# Side-chain changes in a helical minibinder against a DUF596 protein

The starting design was a 64-residue minibinder that rested its second and third helices against a DUF596 domain-containing protein from Gammaproteobacteria.

Target sequence: MLLCCRDSEEFKEIVEWSQGLAVDALWLSVCKTFSCEGYNDRKRIFLQVLAELILEGRVFLANGDRLKGDVVEQIAAFDSAWPAEQDTDEALFWITKDGVSWVPGGLVWVYKDGTEVWT

Starting binder sequence: SLDRFLAAAREIAEEIKRELPGASQAQQIKELKKRAKEVAEANGYTERELEEVFQQVRREYFGQ

Here is the predicted structure of the unmutated complex.
Amino acid sequence: MLLCCRDSEEFKEIVEWSQGLAVDALWLSVCKTFSCEGYNDRKRIFLQVLAELILEGRVFLANGDRLKGDVVEQIAAFDSAWPAEQDTDEALFWITKDGVSWVPGGLVWVYKDGTEVWT
Amino acid sequence: SLDRFLAAAREIAEEIKRELPGASQAQQIKELKKRAKEVAEANGYTERELEEVFQQVRREYFGQ
């Protein structure tokens, strides 16, 4: 399906909207930008955007400490932990309907001046 | 500026802790977002402003 590459207008729009904010905002931005796509395609796009941000050094994932592993391993962990659509909470992306935190780590935004924003 | 929105959301967080002390942290955080969204809709704050204020107050009051 659609490829969200780093130079696309969609990628720029997603980052512009969600920069500095938690993973909820990144998901919401993907959903808004690709509102015509099905859930699984939006999930794939989200993971592609996240992978690109990590590769560019603009974001890292952390759960207290920075997550280990390369981008492929971290995306695979995110994909593996991702609950079924019916089990996701509409209000809080990172929690299941049963109140379980499922994301492997939260976003840390890294700016050109070295500033880190821990979400 | 988001100062008024932040003040309202902080007050909401304090109210939730008083009103729902037996609720789980996840339920309290969901209620915060719900009420903050209502404030945003009533006062014309954008969705991005909501996410920004929610994130700040959530971390401040719930450590999440």
């Amino acid at each position: 399906m659609l490829l969200c590459c780093r130079d696309s207008e969609e990628f720029k729009e997603i980052v512009e909207w969600s920069q500095g904010l938690a993973v909820d905002a990144l998901w919401l931005s993907v959903c808004k930008t690709f509102s015509c796509e099905g859930y699984n395609d939006r999930k794939r796009i989200f993971l592609q955007v996240l992978a690109e941000l990590i590769l560019e050094g603009r974001v890292f994932l952390a759960n207290g400490d920075r997550l280990k592993g390369d981008v492929v391993e971290q995306i695979a962990a995110f994909d593996s932990a991702w609950p079924a659509e019916q089990d996701t909470d509409e209000a809080l992306f990172w929690i299941t309907k049963d109140g379980v935190s499922w994301v492997p780590g939260g976003l840390v935004w890294v700016y050109k001046d070295g500033t880190e924003v821990w979400t | 500026s988001l100062d008024r929105f932040l003040a309202a959301a902080r007050e909401i967080a304090e109210e939730i802790k008083r009103e729902l002390p037996g609720a789980s942290q996840a339920q309290q955080i969901k209620e915060l977002k719900k009420r903050a969204k209502e404030v945003a809709e009533a006062n014309g704050y954008t969705e991005r402003e909501l996410e920004e204020v929610f994130q700040q107050v959530r971390r401040e009051y719930f450590g999440q």

Binder helix 2 lay along the target loop that carries D89, A91, L92 and I95. Helix 3 ran from the target's W17 and K32, past its Q19–A22 loop, to T119 at the end of the chain. All structures and changes in binding described here were predicted, and none was measured. Each mutant was built on the best design so far, the incumbent, and compared with it.

## K33I, E51D and Q55D

In the starting binder, K33 hydrogen-bonded to the backbone of target A91, and E51 touched target L28 while sitting near the like charge of D24. Q55 bonded to the target backbone at G20 and A22 and also met L21 and T119.

By the model, replacing all three made binding far less likely, and the mutant was dropped. It could not be placed reliably on the target. Isoleucine cannot make lysine's hydrogen bond, and Q55D added negative charge near an acidic target residue, but the individual effects could not be separated.

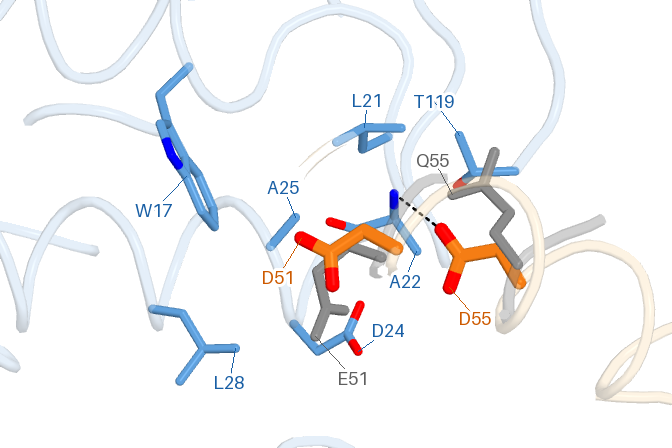
Binder changes Q55D and E51D, with old side chains in gray, new ones in orange, and target residues including L21, A22, D24 and L28 in blue. The close-ups each come from a single predicted structure, whose polar contacts are dashed; only those that persist from model to model count as bonds in the text.

## I29L

I29, on binder helix 2, rested against target L92. With leucine there, the model judged the design more likely to bind, and it became the incumbent.

L29 touched target W94 instead. Elsewhere, binder A26 reached target G99, E51 reached A25, and K33 formed a salt bridge with D24. Leucine is just as hydrophobic but branches farther from the backbone and suits a helix better, which may have let helix 2 settle more comfortably.

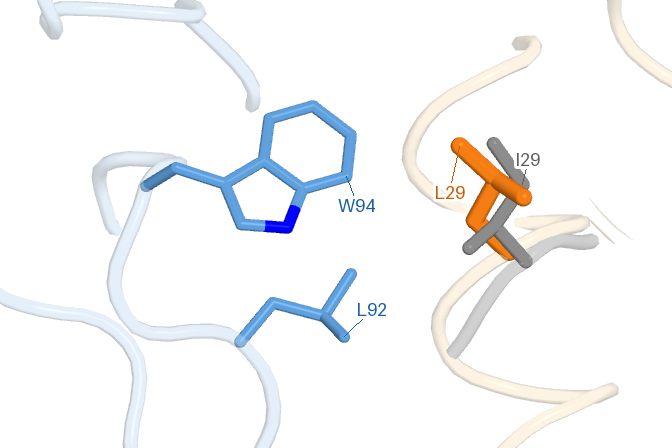
I29L beside target L92 and W94.

## R48Y

On helix 3, the binder's R48 lay against target W17 and L21 and hydrogen-bonded to the backbone of W17 and Q19. The tyrosine mutant was much less likely to bind in the model and was set aside.

No dependable pose emerged. Arginine offers a flexible, partly hydrophobic stem tipped with several hydrogen-bond donors, and a rigid ring with one hydroxyl probably could not serve those backbone carbonyls.

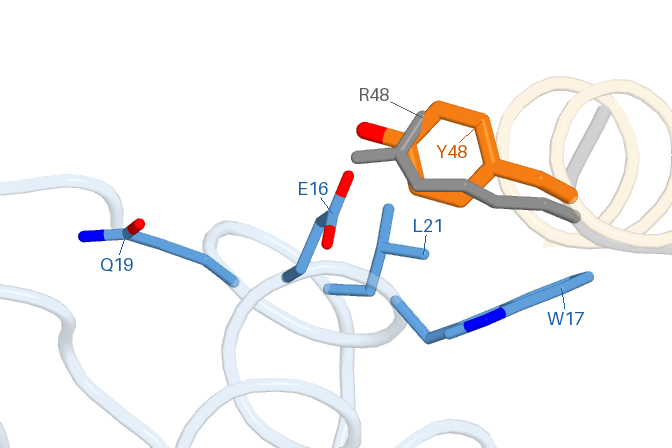
R48Y with target E16, W17, Q19 and L21.

## F54L

Binder F54, also on helix 3, leaned on target L92. Changing it to leucine lowered the predicted likelihood of binding, so the incumbent stood.

L54 made no lasting contact with the target. Binder L29 shifted from target W94 to L92, and R58 took over from K33 in pairing with D24. Leucine was presumably too short to fill the space of the ring.

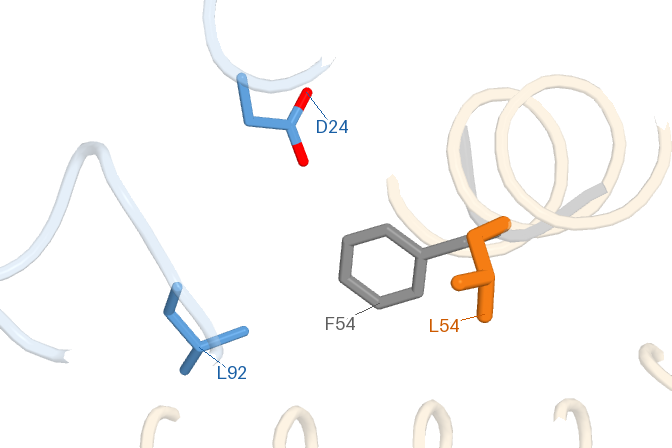
F54L near target D24 and L92.

## E51D

In the incumbent, E51 touched target W17, A25 and L28, with its carboxylate close to D24. Shortening it to aspartate left the design far less likely to bind, by the model, and the change was rejected.

The mutant had no well-defined position on the target. Aspartate keeps the charge but loses a methylene, so it probably retained the repulsion while giving up nonpolar contact. This change alone could have accounted for the earlier failure alongside K33I and Q55D.

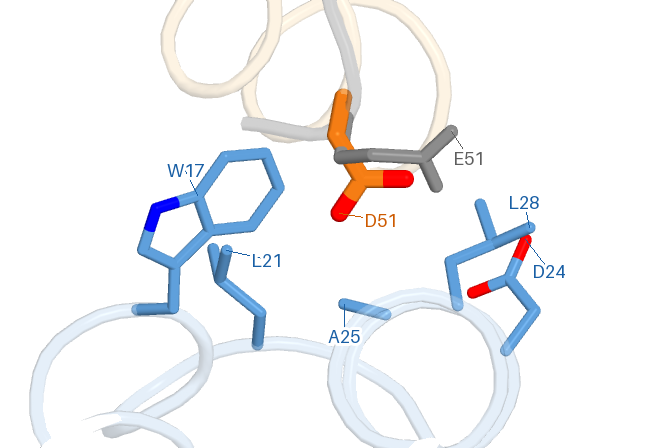
E51D among target W17, L21, D24, A25 and L28.

## A26G, E47A and R59E

Binder A26 sat against target I95 and G99, E47 formed a salt bridge with K32, and R59 lay on W118 while bonding to the backbone of W118 and T119. Changed together, they gave a design that the model found less likely to bind, and it was not kept.

G26 only grazed its former partners, A47 touched target W17 but could form no salt bridge, and E59 lost steady contact. Each loss could have contributed.

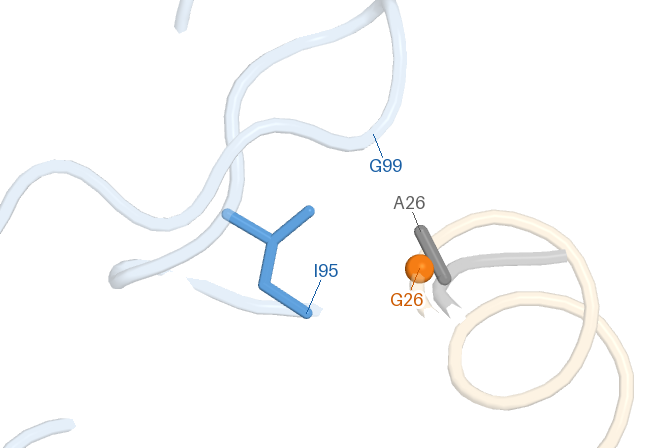
A26G next to target I95 and G99.

## S1D, K30R and G63P

S1 and G63, at the binder's ends, had no regular contact with the target. K30, on helix 2, formed a salt bridge with target D89, touched L92 and bonded to the backbone of K97. This mutant was predicted to be more likely to bind, and all three changes passed into the new incumbent.

R30 kept the same partners, while D1 and P63 stayed clear of the target. Binder L29 returned from target W94 to L92, F54 gained W94 and E47 gained L28, although the bridge from K33 to D24 was lost. Arginine's broad guanidinium may suit a carboxylate and a backbone carbonyl together, but the terminal changes could also have mattered.

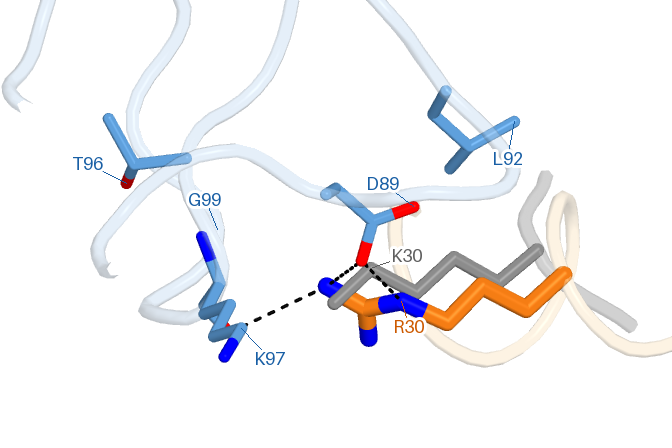
K30R with target D89, L92, T96, K97 and G99.

## R30K, E51Y and Q55H

Binder R30 engaged target D89, L92 and K97, E51 sat near D24, and Q55 now touched A22 and hydrogen-bonded to D24. The model rated the triple mutant about as likely to bind as the incumbent, which stayed in place.

K30 held the salt bridge but lost the bond to target K97. Y51 spread over target D24, A25 and L28, and H55 kept the bond to D24 while reaching W94. Gains and losses may have cancelled, though this mutant alone could not show that.

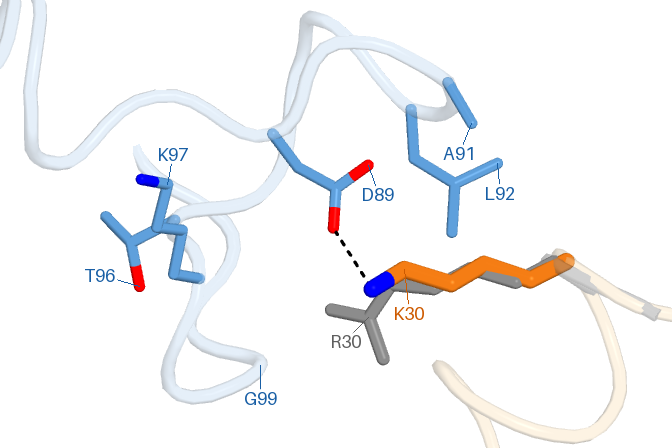
R30K among target residues including D89, L92 and K97.

## L29Y

The binder's L29 was in contact with target L92. Tyrosine here made binding less likely by the model's estimate, and leucine was retained.

Y29 met target W94 instead. Binder R30 lost L92 as K33 gained it, and R48 lost its bond to target Q19. Since leucine had also reached W94 when it was introduced, that contact alone explained little. The larger ring may have shifted the binder enough to disturb both helices.

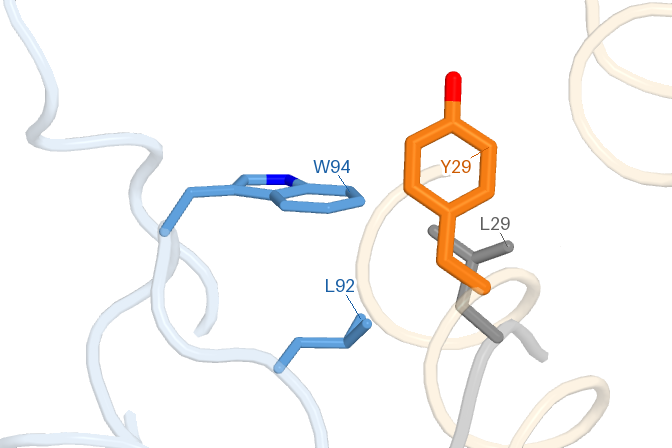
L29Y beside target L92 and W94.

## E51D in the R30 background

E51 still placed its negative charge near target D24. With aspartate substituted, the modelled chance of binding fell sharply, and the incumbent was unchanged.

Again the model found no convincing placement. The intervening changes had not made room for a short acid, which suggested that the difficulty was local.

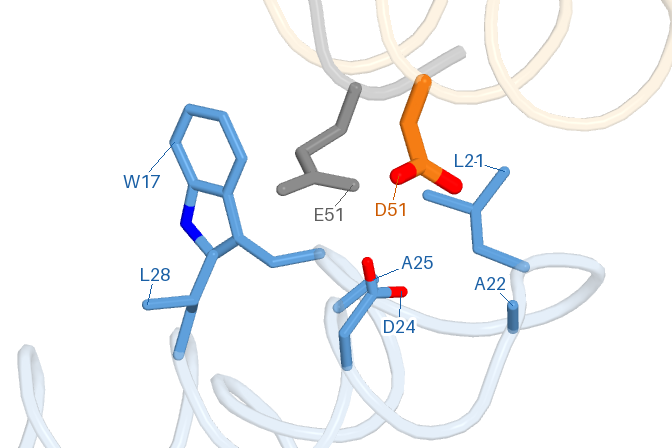
E51D with target W17, L21, A22, D24, A25 and L28.

## F54L in the R30 background

Binder F54 by now contacted both L92 and W94 of the target. The leucine mutant came out much less likely to bind in the model and was discarded.

L54 held neither partner. Binder Q55 traded its bond to target D24 for backbone bonds at G20 and A22, and E47 lost L28. The penalty was larger than before, perhaps because the ring now had more contact to lose.

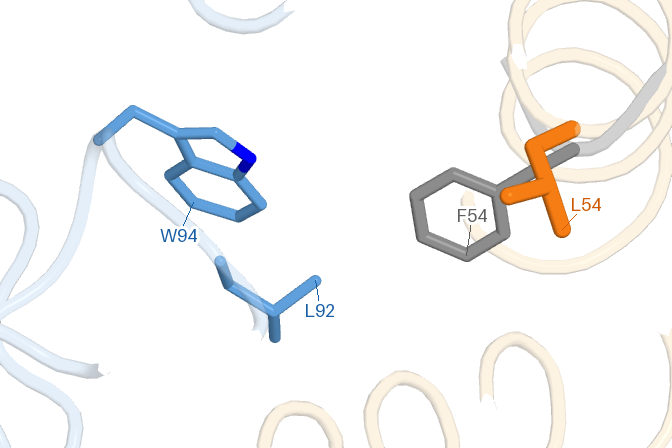
F54L next to target L92 and W94.

## E52R

E52, on binder helix 3, touched target L21. Reversing its charge with arginine made the design less likely to bind, according to the model, so glutamate stayed.

R52 still touched L21, and binder E47 lost contact with target L28. These small differences did not really explain the result.

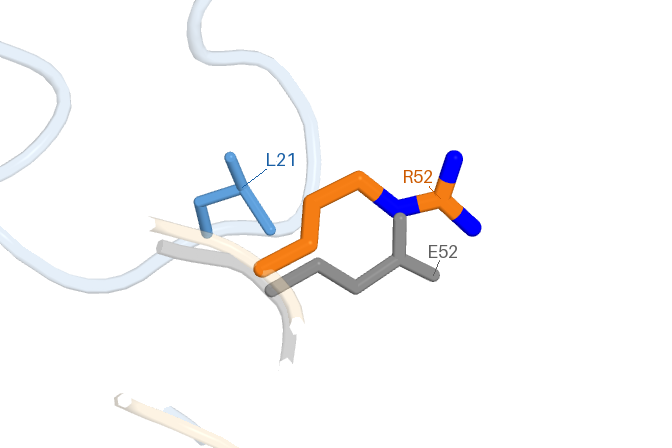
E52R beside target L21.

## K33R, E52L and R58Q

Binder K33 touched target A91 and bonded to its backbone, E52 met L21, and R58 lay on W94 while bonding to the backbone of T119. For the combined mutant, binding was predicted to be far less likely, and none of the changes was carried forward.

R33 and L52 kept their predecessors' contacts, but Q58 merely brushed target W94 and lost the T119 bond. Binder R48 also lost its bond to target Q19. Glutamine's shorter reach and lack of charge made R58Q a plausible culprit, though it was not tested alone.

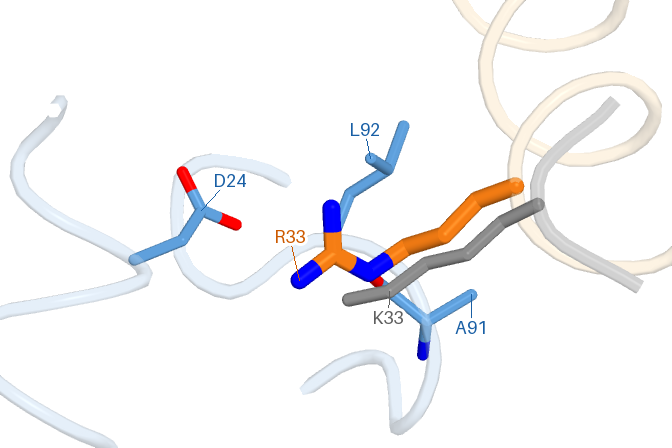
K33R with target D24, A91 and L92.

## F54Q

This change replaced the binder ring that lay against target L92 and W94 with a polar amide. The model considered the mutant less likely to bind, and F54 was kept.

Q54 found no stable partner, and a new contact between binder L29 and target W94 did not make up for it. Like leucine, glutamine seemed unable to stand in for a broad aromatic surface.

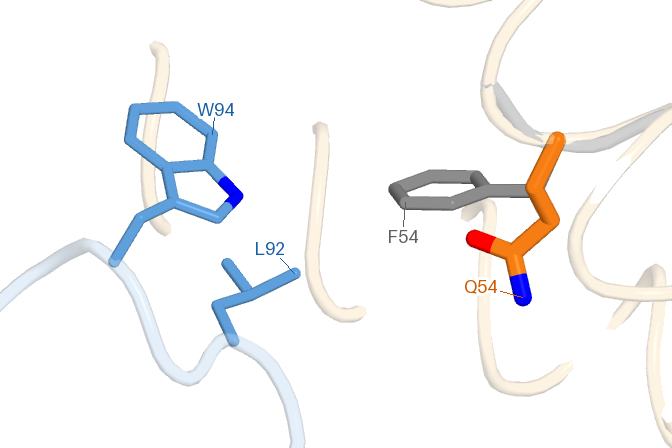
F54Q near target L92 and W94.

## A26P, R30K and Q55D

Binder A26 touched target I95, R30 engaged D89, L92 and K97, and Q55 touched A22 and bonded to D24. Together the changes left the design much less likely to bind, by the model, and the incumbent remained.

P26 met target I95 and G99, while K30 kept only D89. D55 bonded to the backbone of target A22 but brought a like charge close to D24. That repulsion, the lost contacts at position 30 and proline's constraint on helix 2 were all possible causes.

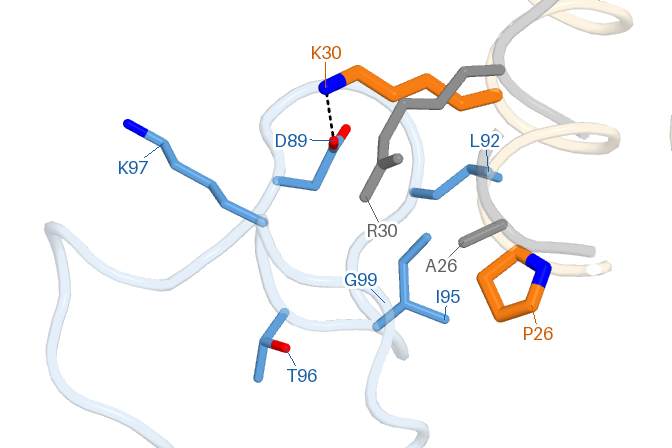
R30K and A26P with target residues including D89, L92, I95 and K97.

## E51Y

Binder E51, with its carboxylate near target D24, was changed to tyrosine on its own. By the model, this design was more likely to bind, and it took over as incumbent.

Y51 lay across target D24, A25 and L28. Binder K33 regained its salt bridge with D24, and Q55 exchanged that partner for the backbone of G20. Tyrosine probably both removed the repulsion and covered a nonpolar patch, whereas aspartate did neither. The result also suggested that R30K, Q55H or both had masked this benefit earlier.

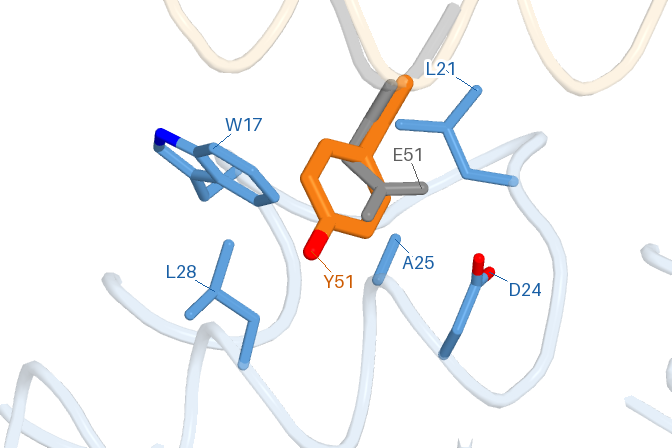
E51Y among target W17, L21, D24, A25 and L28.

## F54R

In the new incumbent, F54 still rested on target L92 and W94. Arginine in its place made predicted binding far less likely, and the mutant was rejected.

The model could not settle on a bound arrangement. Arginine has the length, but it probably forced a charge into a spot suited to a hydrophobic ring.

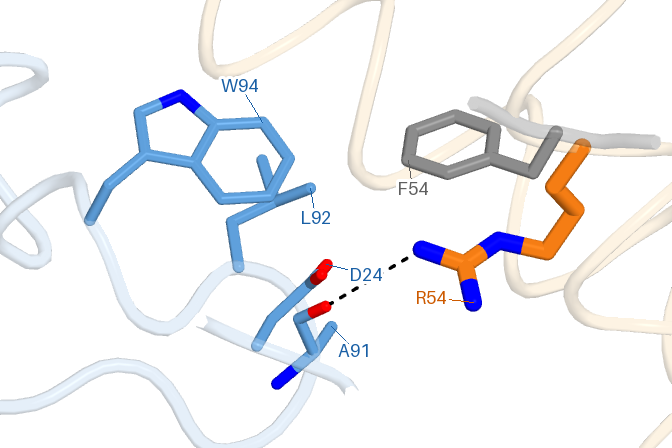
F54R with target D24, A91, L92 and W94.

## E47W

Binder E47, early in helix 3, touched target L28 and formed a salt bridge with K32. The tryptophan mutant was much less likely to bind in the model's assessment, so E47 stayed.

No trustworthy pose was obtained. The indole could not pair with the lysine as a carboxylate does, and it may also have been too bulky for the site.

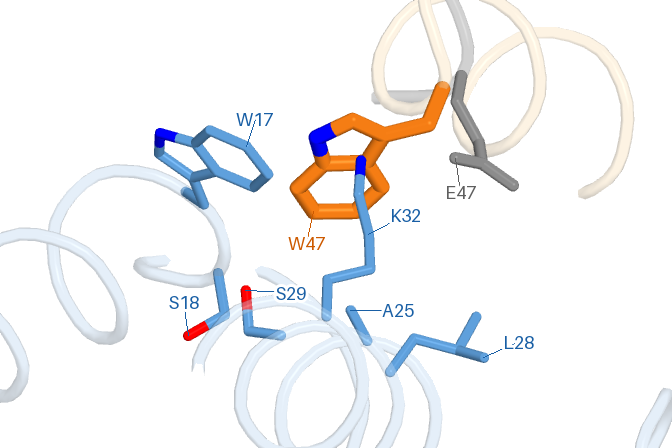
E47W among target residues including W17, L28 and K32.

## The final design

The best design overall carried S1D, I29L, K30R, E51Y and G63P. By the model it was far more likely to bind than the starting design, and its interface was predicted with confidence.

Final binder sequence: DLDRFLAAAREIAEEIKRELPGASQAQQLRELKKRAKEVAEANGYTERELYEVFQQVRREYFPQ

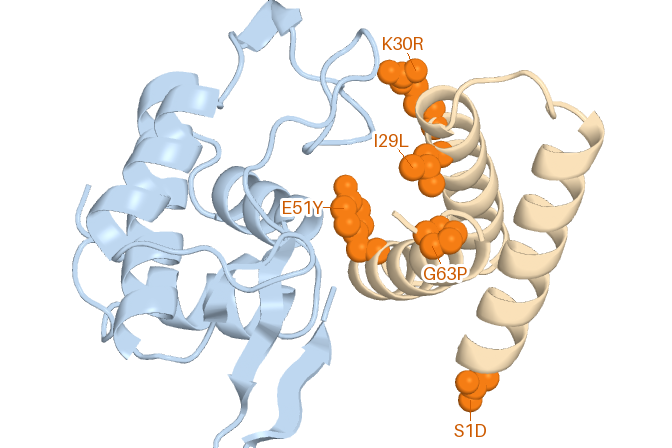
The final complex, with the target in pale blue, the binder in pale orange, and side chains that differ from the start as orange spheres.

## What this target wants from a binder

The predictions favored a hydrophobic center: phenylalanine at binder position 54 against target L92 and W94, leucine at 29 beside L92, and uncharged tyrosine at 51 over D24, A25 and L28. Around it they favored R48 bonding to the target backbone at W17 and Q19, and E47 pairing with K32. Glutamate also did better than arginine at 52, for unclear reasons.

Other preferences were less certain because they came from combined changes. These were a small A26 against target I95, R30 at D89 and K97, K33 at D24 and A91, Q55 along the G20–A22 loop, and R58 and R59 at the T119 backbone.

The model disfavored acids near target D24, above all aspartate at binder position 51, and every replacement tried for F54. It also disfavored large aromatics at binder positions 29, 47 and 48, so an added ring helped only where it appeared to replace a poorly matched charge over a nonpolar patch.